Researcher: Two sequences to start from.
Target, Isochorismatase family protein YecD from Pseudomonadota: MRSPLPPRGAVLLLIDLQCAIDHPSWGERNNPGAERQVARLLAHWRAQGWPVWHVRHDSTDATSHYRPGQPGHAFKPETAPIAGESIIPKQTNSAFIGTDLEKTLRDHGHDALVVAGVITNNSVEATVRMAGNLGLQAWLVADGCFTFARTDWHGTPRSAEDIHAMSLANLDGEYCTVVTADALLNALG
Starting binder, a 63-residue minibinder: SREEDIRALRELLAELEEEVAAKQEMLASGEPGSEKIARNVREMIEHTEALMEEVREALAALS

Backbone model:
Amino acid sequence: MRSPLPPRGAVLLLIDLQCAIDHPSWGERNNPGAERQVARLLAHWRAQGWPVWHVRHDSTDATSHYRPGQPGHAFKPETAPIAGESIIPKQTNSAFIGTDLEKTLRDHGHDALVVAGVITNNSVEATVRMAGNLGLQAWLVADGCFTFARTDWHGTPRSAEDIHAMSLANLDGEYCTVVTADALLNALG
Amino acid sequence: SREEDIRALRELLAELEEEVAAKQEMLASGEPGSEKIARNVREMIEHTEALMEEVREALAALS
């Protein structure tokens, strides 16, 4: 990963920003303003006519709020697709598995992705790792992603920000370049 | 079109208002089991309200 900033016209790839993520069973999240930051990126991409692609998680777990047919399956209104924006359904954590994402990117000559969405350490991390392994250039928007508190392998409770920060640290420089929404908008605006 | 844009923004504003109302009801009922989660929800409301104001400004600019 060499470039600190994406080229103009990079694909904005939004991961799993569906109402299911607001269910209280998830617990405490970090980045309570993430949807607003994504909305700012969306407004800019749309004004420039740059490509916006939405990954939709279609869970196969009968009890998941992400299952098609559940109220949680709907896109969150803050970041919802509009006409002309592609929707990529997936059933795993990686947006590349069982989908046309890689083929579609290659067919349109896209090799640069700006990634935001949820959750940092699951679908976001899985997708960004695979993008890096496929030789795509990825920029991950730290303040446009969030996750939830959880207990680590040793039984120690970790805050959502701890989980988020470690996932970013494991990805940055190896699979992507981590950025903020402000850094992108200042550079690309 | 301009009319389509106005309609979309009004629909977005209505959806954001419902989201805030639902979270306010959650806080009023005591449904978040801890103060950390309740504070988290209040912060989310603040950000959603900020976005609502931006949508209102965009609607005013199209009027």
Where do they meet?

Modeller: The site on the target combines helix residues D22, P24, R36 and A39 with loop residues G27, E28, R29, P32, G33, P77 and E78. It offers prolines to pack against, plus acidic and basic side chains. The binder lays two helices across it. On its helix 1, L12 and E15 pack on target P77 and L16 on E78, while E19 sits near D22 and E78, all three acidic. On its helix 2, K36 and I37 lie over E28, N40 hydrogen-bonds to the backbone of R29, E43, M44 and H47 cover P32, L51 reaches A39 and E78, and E54 forms a salt bridge with R36. The structures and the binding outcomes alike are computed, not measured, so whether any of these designs really binds is unknown. The starting binder is the first reference.

Researcher: Take E19K, on helix 1. In terms of binding, is the variant an improvement or a regression over the reference?

Modeller: A regression, and a large one by prediction. The reference stays. E19 sits close to target D22 and E78, which share its negative charge. Lysine should suit those two better on charge alone, yet the model no longer places the binder reliably. The contacts don't explain why.

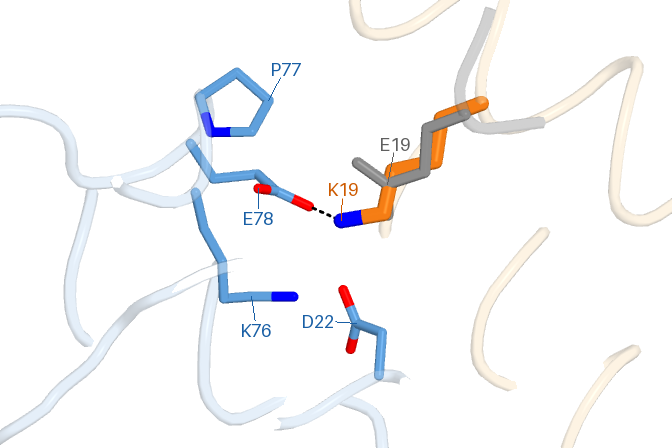
Close-up of E19K, old side chain gray and new one orange, with target residues D22, K76, P77 and E78 in blue. Throughout, dashed lines are the polar contacts of just the one model drawn; the text follows the consensus of the predictions, so the two can differ.

Researcher: What is H47N, on helix 2, likely to do to binding?

Modeller: Likely nothing; it is predicted to perform about the same, so the reference stays. H47 packs on target P32 and G33, and N47 packs on the same two. Asparagine is smaller but also polar, which may be why the exchange costs so little.

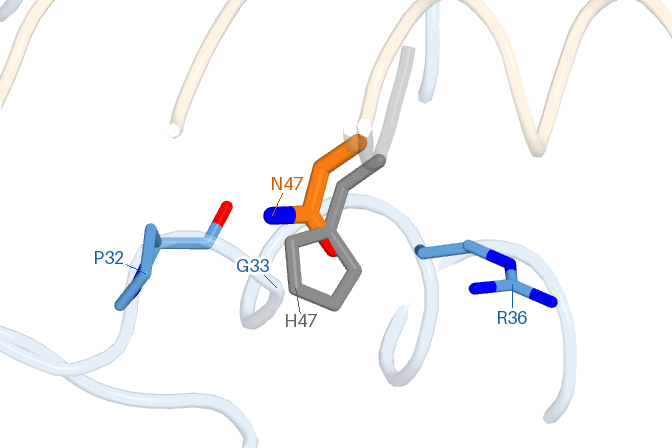
Close-up of H47N beside target residues P32, G33 and R36.

Researcher: Characterise the effect on binding of three replacements together: L16R, E19S and T48N.

Modeller: Unfavourable: predicted binding suffers badly, and the reference is kept. L16 packs on target E78, E19 is the acidic residue near D22 and E78, and T48, on helix 2, only grazes E78. With all three changed, the predicted placement is unreliable. Putting a charged arginine where leucine packs may contribute, but this variant can't separate the three.

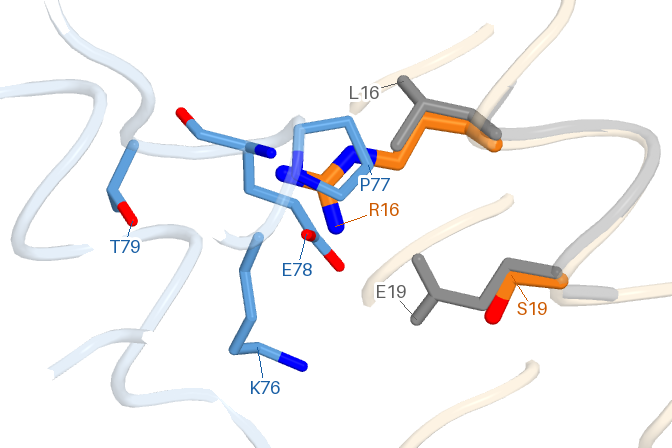
Close-up of E19S and L16R, laid onto the earlier design's pose, with target residues K76, P77, E78 and T79.

Researcher: Assuming the variant with M26L, I37V and A50Y were built, would it beat the reference at binding the target?

Modeller: Probably not; it is predicted to fall far short, and the reference stands. M26, on helix 1, lightly touches target P24. On helix 2, I37 packs on G27 and E28, and A50 packs on R36. None of these contacts can be read with confidence in the variant. Tyrosine is much bulkier than alanine, so crowding at position 50 is a plausible cause, though not an isolated one.

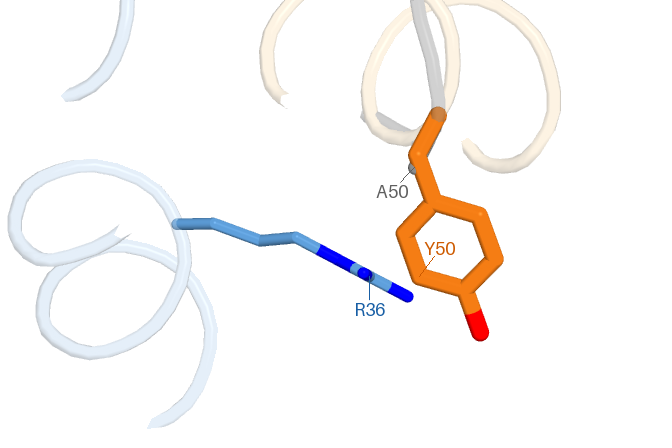
Close-up of A50Y, laid onto the earlier design's pose, with target residue R36.

Researcher: If we swap in E31A, I37V and E57R, does the binder hold onto the target any differently?

Modeller: Yes, it is predicted to hold on better, and this variant becomes the reference. A31, in the loop between the helices, brushes target P24 just as E31 did. Position 57, on helix 2, has no steady target contact before or after. V37 still packs on G27 but gives up E28. The slimmer valine may sit more easily against the glycine, but three replacements share this gain.

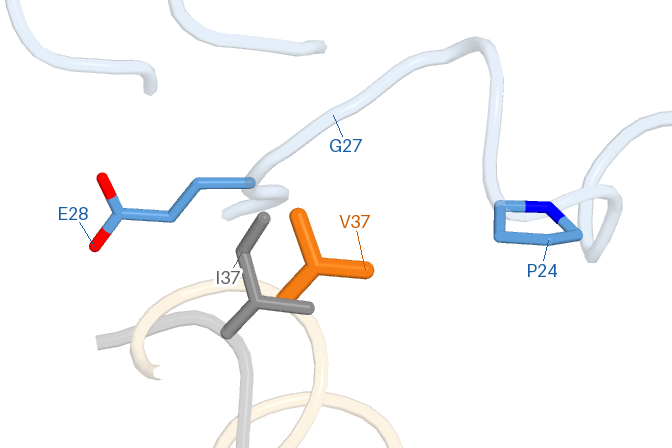
Close-up of I37V beside target residues P24, G27 and E28.

Researcher: Now V37I alone, which puts the isoleucine back. Does it compromise binding relative to the reference?

Modeller: Yes, it is predicted to compromise it, so V37 stays. Both side chains pack on target G27, so the contacts themselves don't distinguish them. Isoleucine is the larger, and a tight fit there is a reasonable inference. This variant isolates the position: with A31 and R57 in place, valine is preferred.

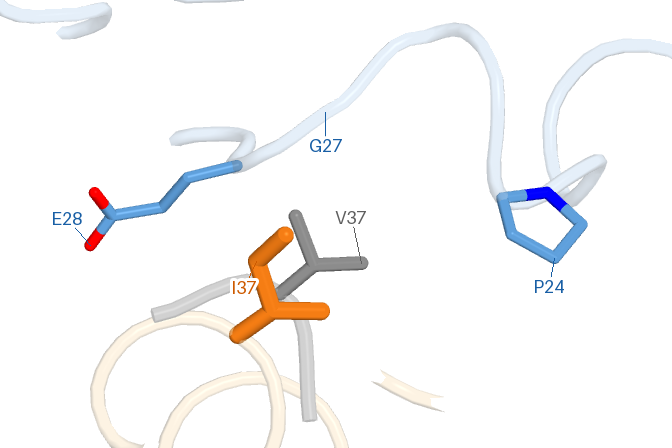
Close-up of V37I beside target residues P24, G27 and E28.

Researcher: E43R, on helix 2. Is that variant an improvement or a regression?

Modeller: A regression, predicted to be large; the reference is unchanged. E43 packs on target P32. The arginine variant gets no trustworthy placement, so its new contacts can't be read. Arginine is longer and reverses the charge, and the target has arginines of its own in this region, so repulsion may play a part.

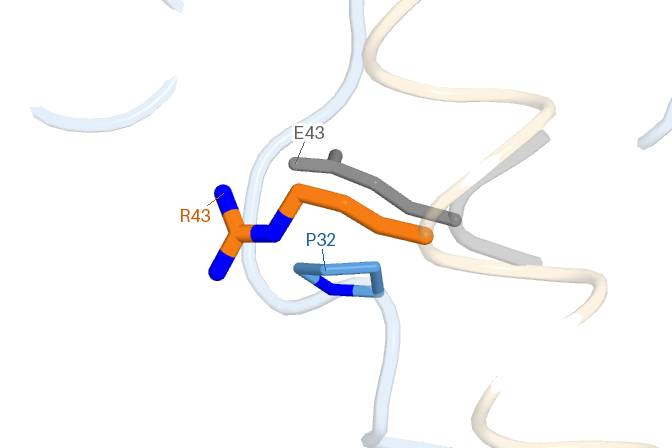
Close-up of E43R beside target residue P32.

Researcher: What are V37Y, E43R and H47T together likely to do to binding?

Modeller: Likely diminish it severely, according to the prediction, and the reference remains. V37 packs on target G27, E43 on P32, and H47 on P32 and G33. All three contacts become unreadable. E43R is already predicted to be harmful alone, which may be enough here, so the variant says little about Y37 or T47 individually.

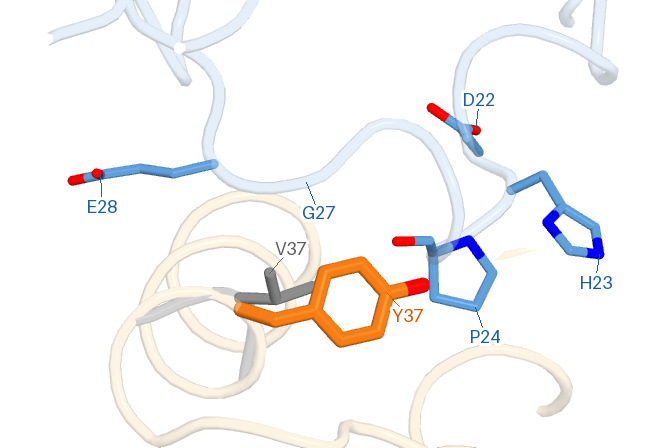
Close-up of V37Y, laid onto the earlier design's pose, with target residues D22, H23, P24, G27 and E28.

Researcher: Characterise the effect of E15K, E19Q and L51V on binding to the target.

Modeller: Unfavourable: predicted binding drops sharply, and the reference holds. E15 packs on target P77, E19 sits near acidic D22 and E78, and L51, on helix 2, packs on E78. The variant has no dependable placement. Valine is shorter than leucine and might reach E78 less well, but the blame can't be divided among the three.

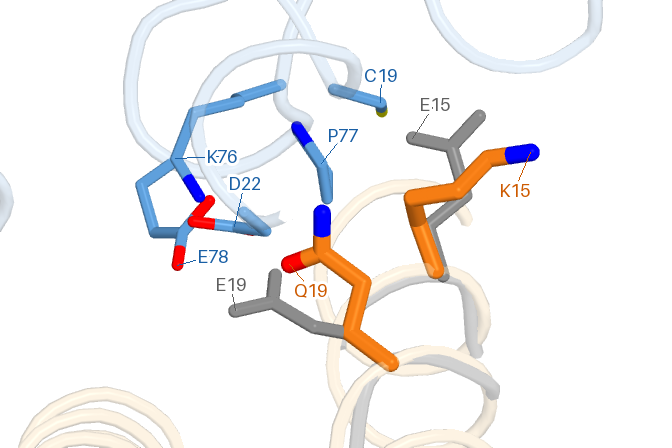
Close-up of E19Q and E15K, laid onto the earlier design's pose, with target residues C19, D22, K76, P77 and E78.

Researcher: Assuming the K36R variant were built, at the start of helix 2, would it beat the reference?

Modeller: Probably not; it is predicted to fall far short, so K36 is retained. K36 packs on target E28. Arginine keeps the positive charge, so charge alone doesn't account for the loss. Its bulkier end group may fit less well, but that is only an inference, since the variant's placement is unreliable.

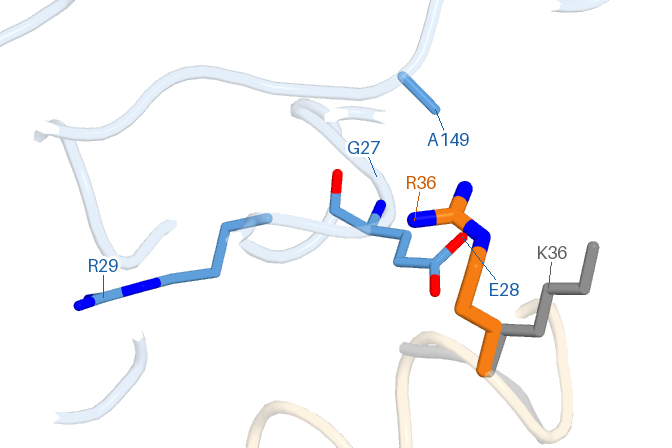
Close-up of K36R, laid onto the earlier design's pose, with target residues G27, E28, R29 and A149.

Researcher: If we swap in E19S by itself, does the binder hold on any differently?

Modeller: Yes, it is predicted to hold on better, and it becomes the reference. E19 sat close to D22 and E78 with the same charge as both. S19 is small and neutral, and hydrogen-bonds to E78. The binder's T48 now packs on E78 and hydrogen-bonds to it too, while L12 loses its firm packing on P77. Relief from repulsion is the likely reason.

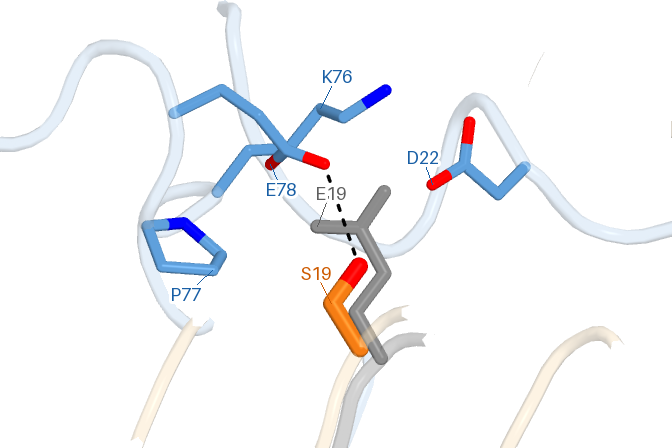
Close-up of E19S beside target residues D22, K76, P77 and E78.

Researcher: Does N40Q, on helix 2, compromise binding relative to this new reference?

Modeller: Yes, severely, by prediction, and N40 is kept. N40 packs on target E28 and hydrogen-bonds to the backbone of R29. Q40 keeps that hydrogen bond and packs on R29, but loses E28, while L51 picks up R36. The two side chains share the same chemistry, so glutamine's extra length is the likelier problem, though the contacts don't fully explain so large a loss.

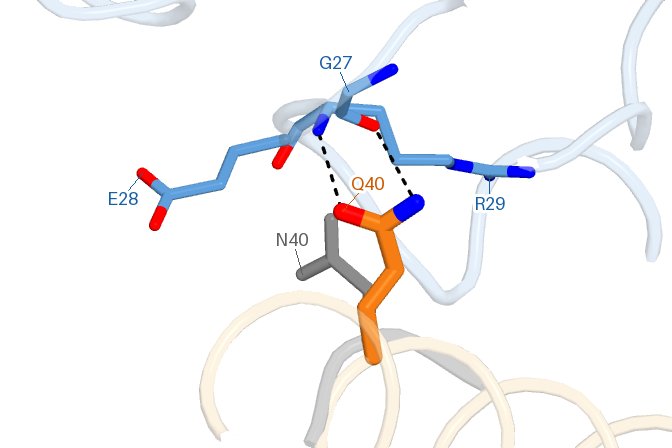
Close-up of N40Q beside target residues G27, E28 and R29.

Researcher: L12V, on helix 1. Improvement or regression?

Modeller: Neither; it is predicted to perform about on par, so the reference stays. L12 only grazes target P77 in this reference, and the shorter V12 has no steady contact at all. L51 gains packing on R36. With so little contact at stake, a small effect makes sense.

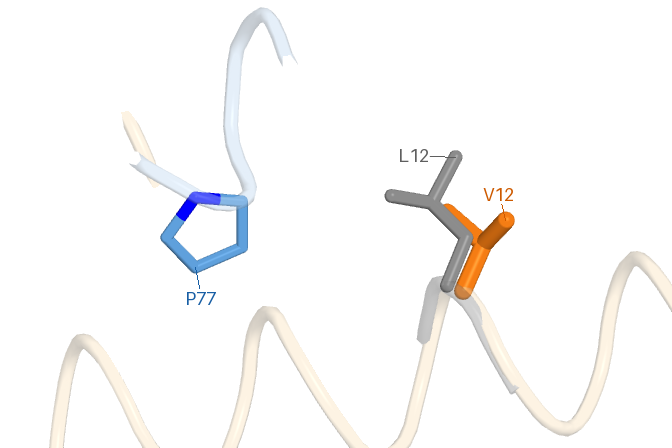
Close-up of L12V beside target residue P77.

Researcher: What are L12Q, P32D and E43D likely to do to binding? P32 here is the binder's own loop proline.

Modeller: Likely diminish it; the variant is predicted to be worse, and the reference stands. L12's light touch on target P77 disappears, as does the binder proline's on target P24. D43 still packs on target P32, as E43 did. Two polar residues replace nonpolar ones beside target prolines, which may hurt, but no single replacement can be blamed.

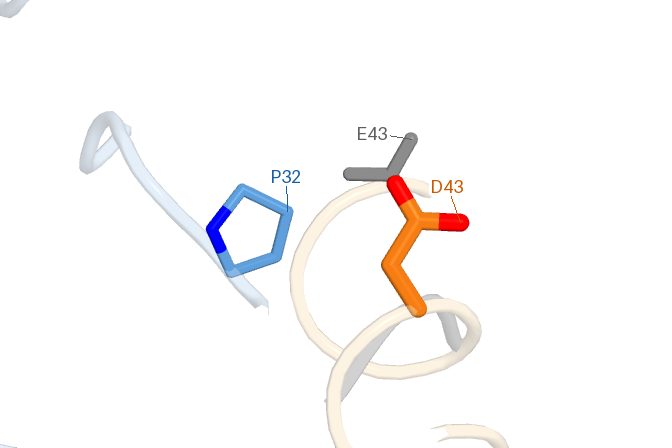
Close-up of E43D beside target residue P32.

Researcher: Characterise the effect of H47N together with E49Q, both on helix 2.

Modeller: Favourable: predicted binding improves, and this variant becomes the reference. H47 packed on target P32 and G33. N47 instead hydrogen-bonds to the backbone of P32 and packs on R36. Position 49 has no steady target contact either way. Elsewhere, K23 moves away from target K76, a like charge, and packs on D22, while V37 gains P24 and L51 gains R36. The new hydrogen bond probably helps, but H47N was neutral in the starting design, so the credit stays shared with E49Q and the changed background.

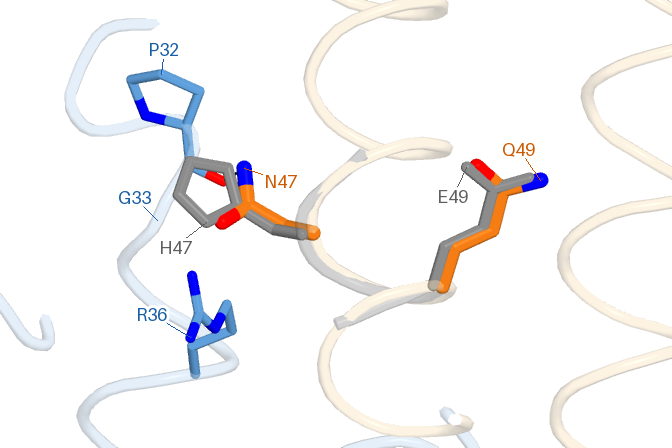
Close-up of H47N and E49Q beside target residues P32, G33 and R36.

Researcher: Assuming the variant with A31V, N40S and L51E were built, would it beat the reference?

Modeller: Probably not; it is predicted to fall far short, and the reference is unchanged. A31 only skims target P24, but N40 packs on E28 and R29 and hydrogen-bonds to the backbone of R29, and L51 packs on R36, A39 and E78. The variant's placement is unreliable. Glutamate at 51 would put a negative charge near E78, a plausible fault, though the three replacements aren't separated.

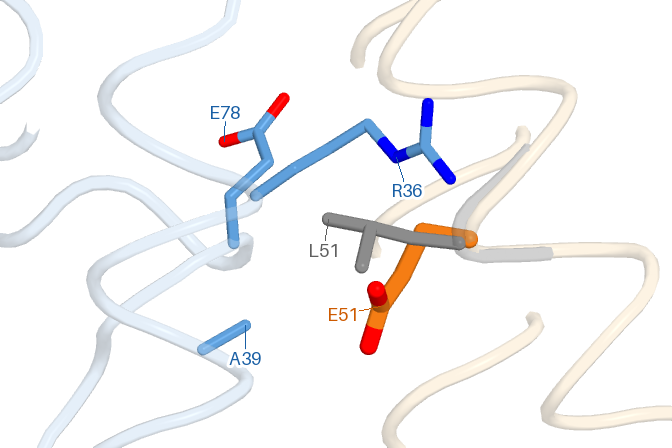
Close-up of L51E, laid onto the earlier design's pose, with target residues R36, A39 and E78.

Researcher: So which design is the overall best?

Modeller: The one with H47N and E49Q, which also carries E19S, E31A, I37V and E57R. It is predicted to bind far better than the starting binder.
Final binder: SREEDIRALRELLAELEESVAAKQEMLASGAPGSEKVARNVREMIENTQALMEEVRRALAALS

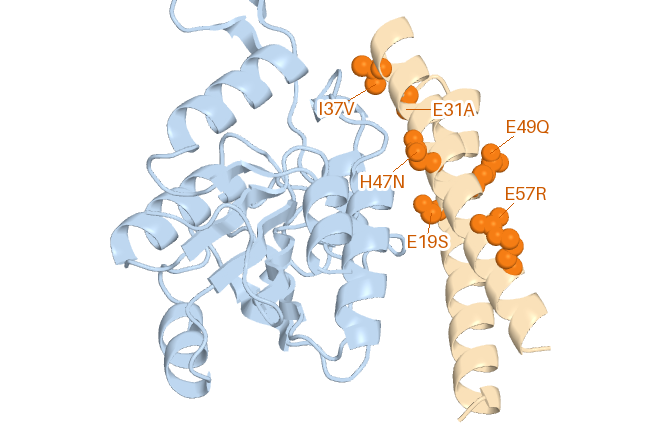
The whole final complex, target pale blue and binder pale orange, with the side chains that differ from the start as orange spheres.

Researcher: What does this target want from a binder?

Modeller: On helix 1, the predictions favor a small, neutral, polar residue at 19, where serine hydrogen-bonds to target E78. Glutamate there meets like charge, and lysine fares badly alone despite its opposite charge. K23 pairs with D22 in a salt bridge. L16 packs on P77 and E78, E15 on P77, and M26 on P24. Position 12 matters less: leucine and valine come out about even.

On helix 2, the predictions favor keeping K36 over E28 and N40 against E28 and R29, since even close relatives, arginine and glutamine, are predicted to cost a lot. Valine beats isoleucine at 37, beside P24 and G27. E43 belongs on P32, and arginine there should be avoided. Asparagine suits 47, but its benefit appears only alongside E49Q. T48 hydrogen-bonds to E78, and E54 holds R36 by a salt bridge.

A50 and L51 are best left as small and greasy respectively. Tyrosine at 50, and valine or glutamate at 51, appear only in failed combinations, so that advice is more tentative, as is the warning against charge reversal at 15 or arginine at 16. In short, the predictions favor compact side chains that fit closely, charges opposite to the target's where they form salt bridges, and caution with added bulk.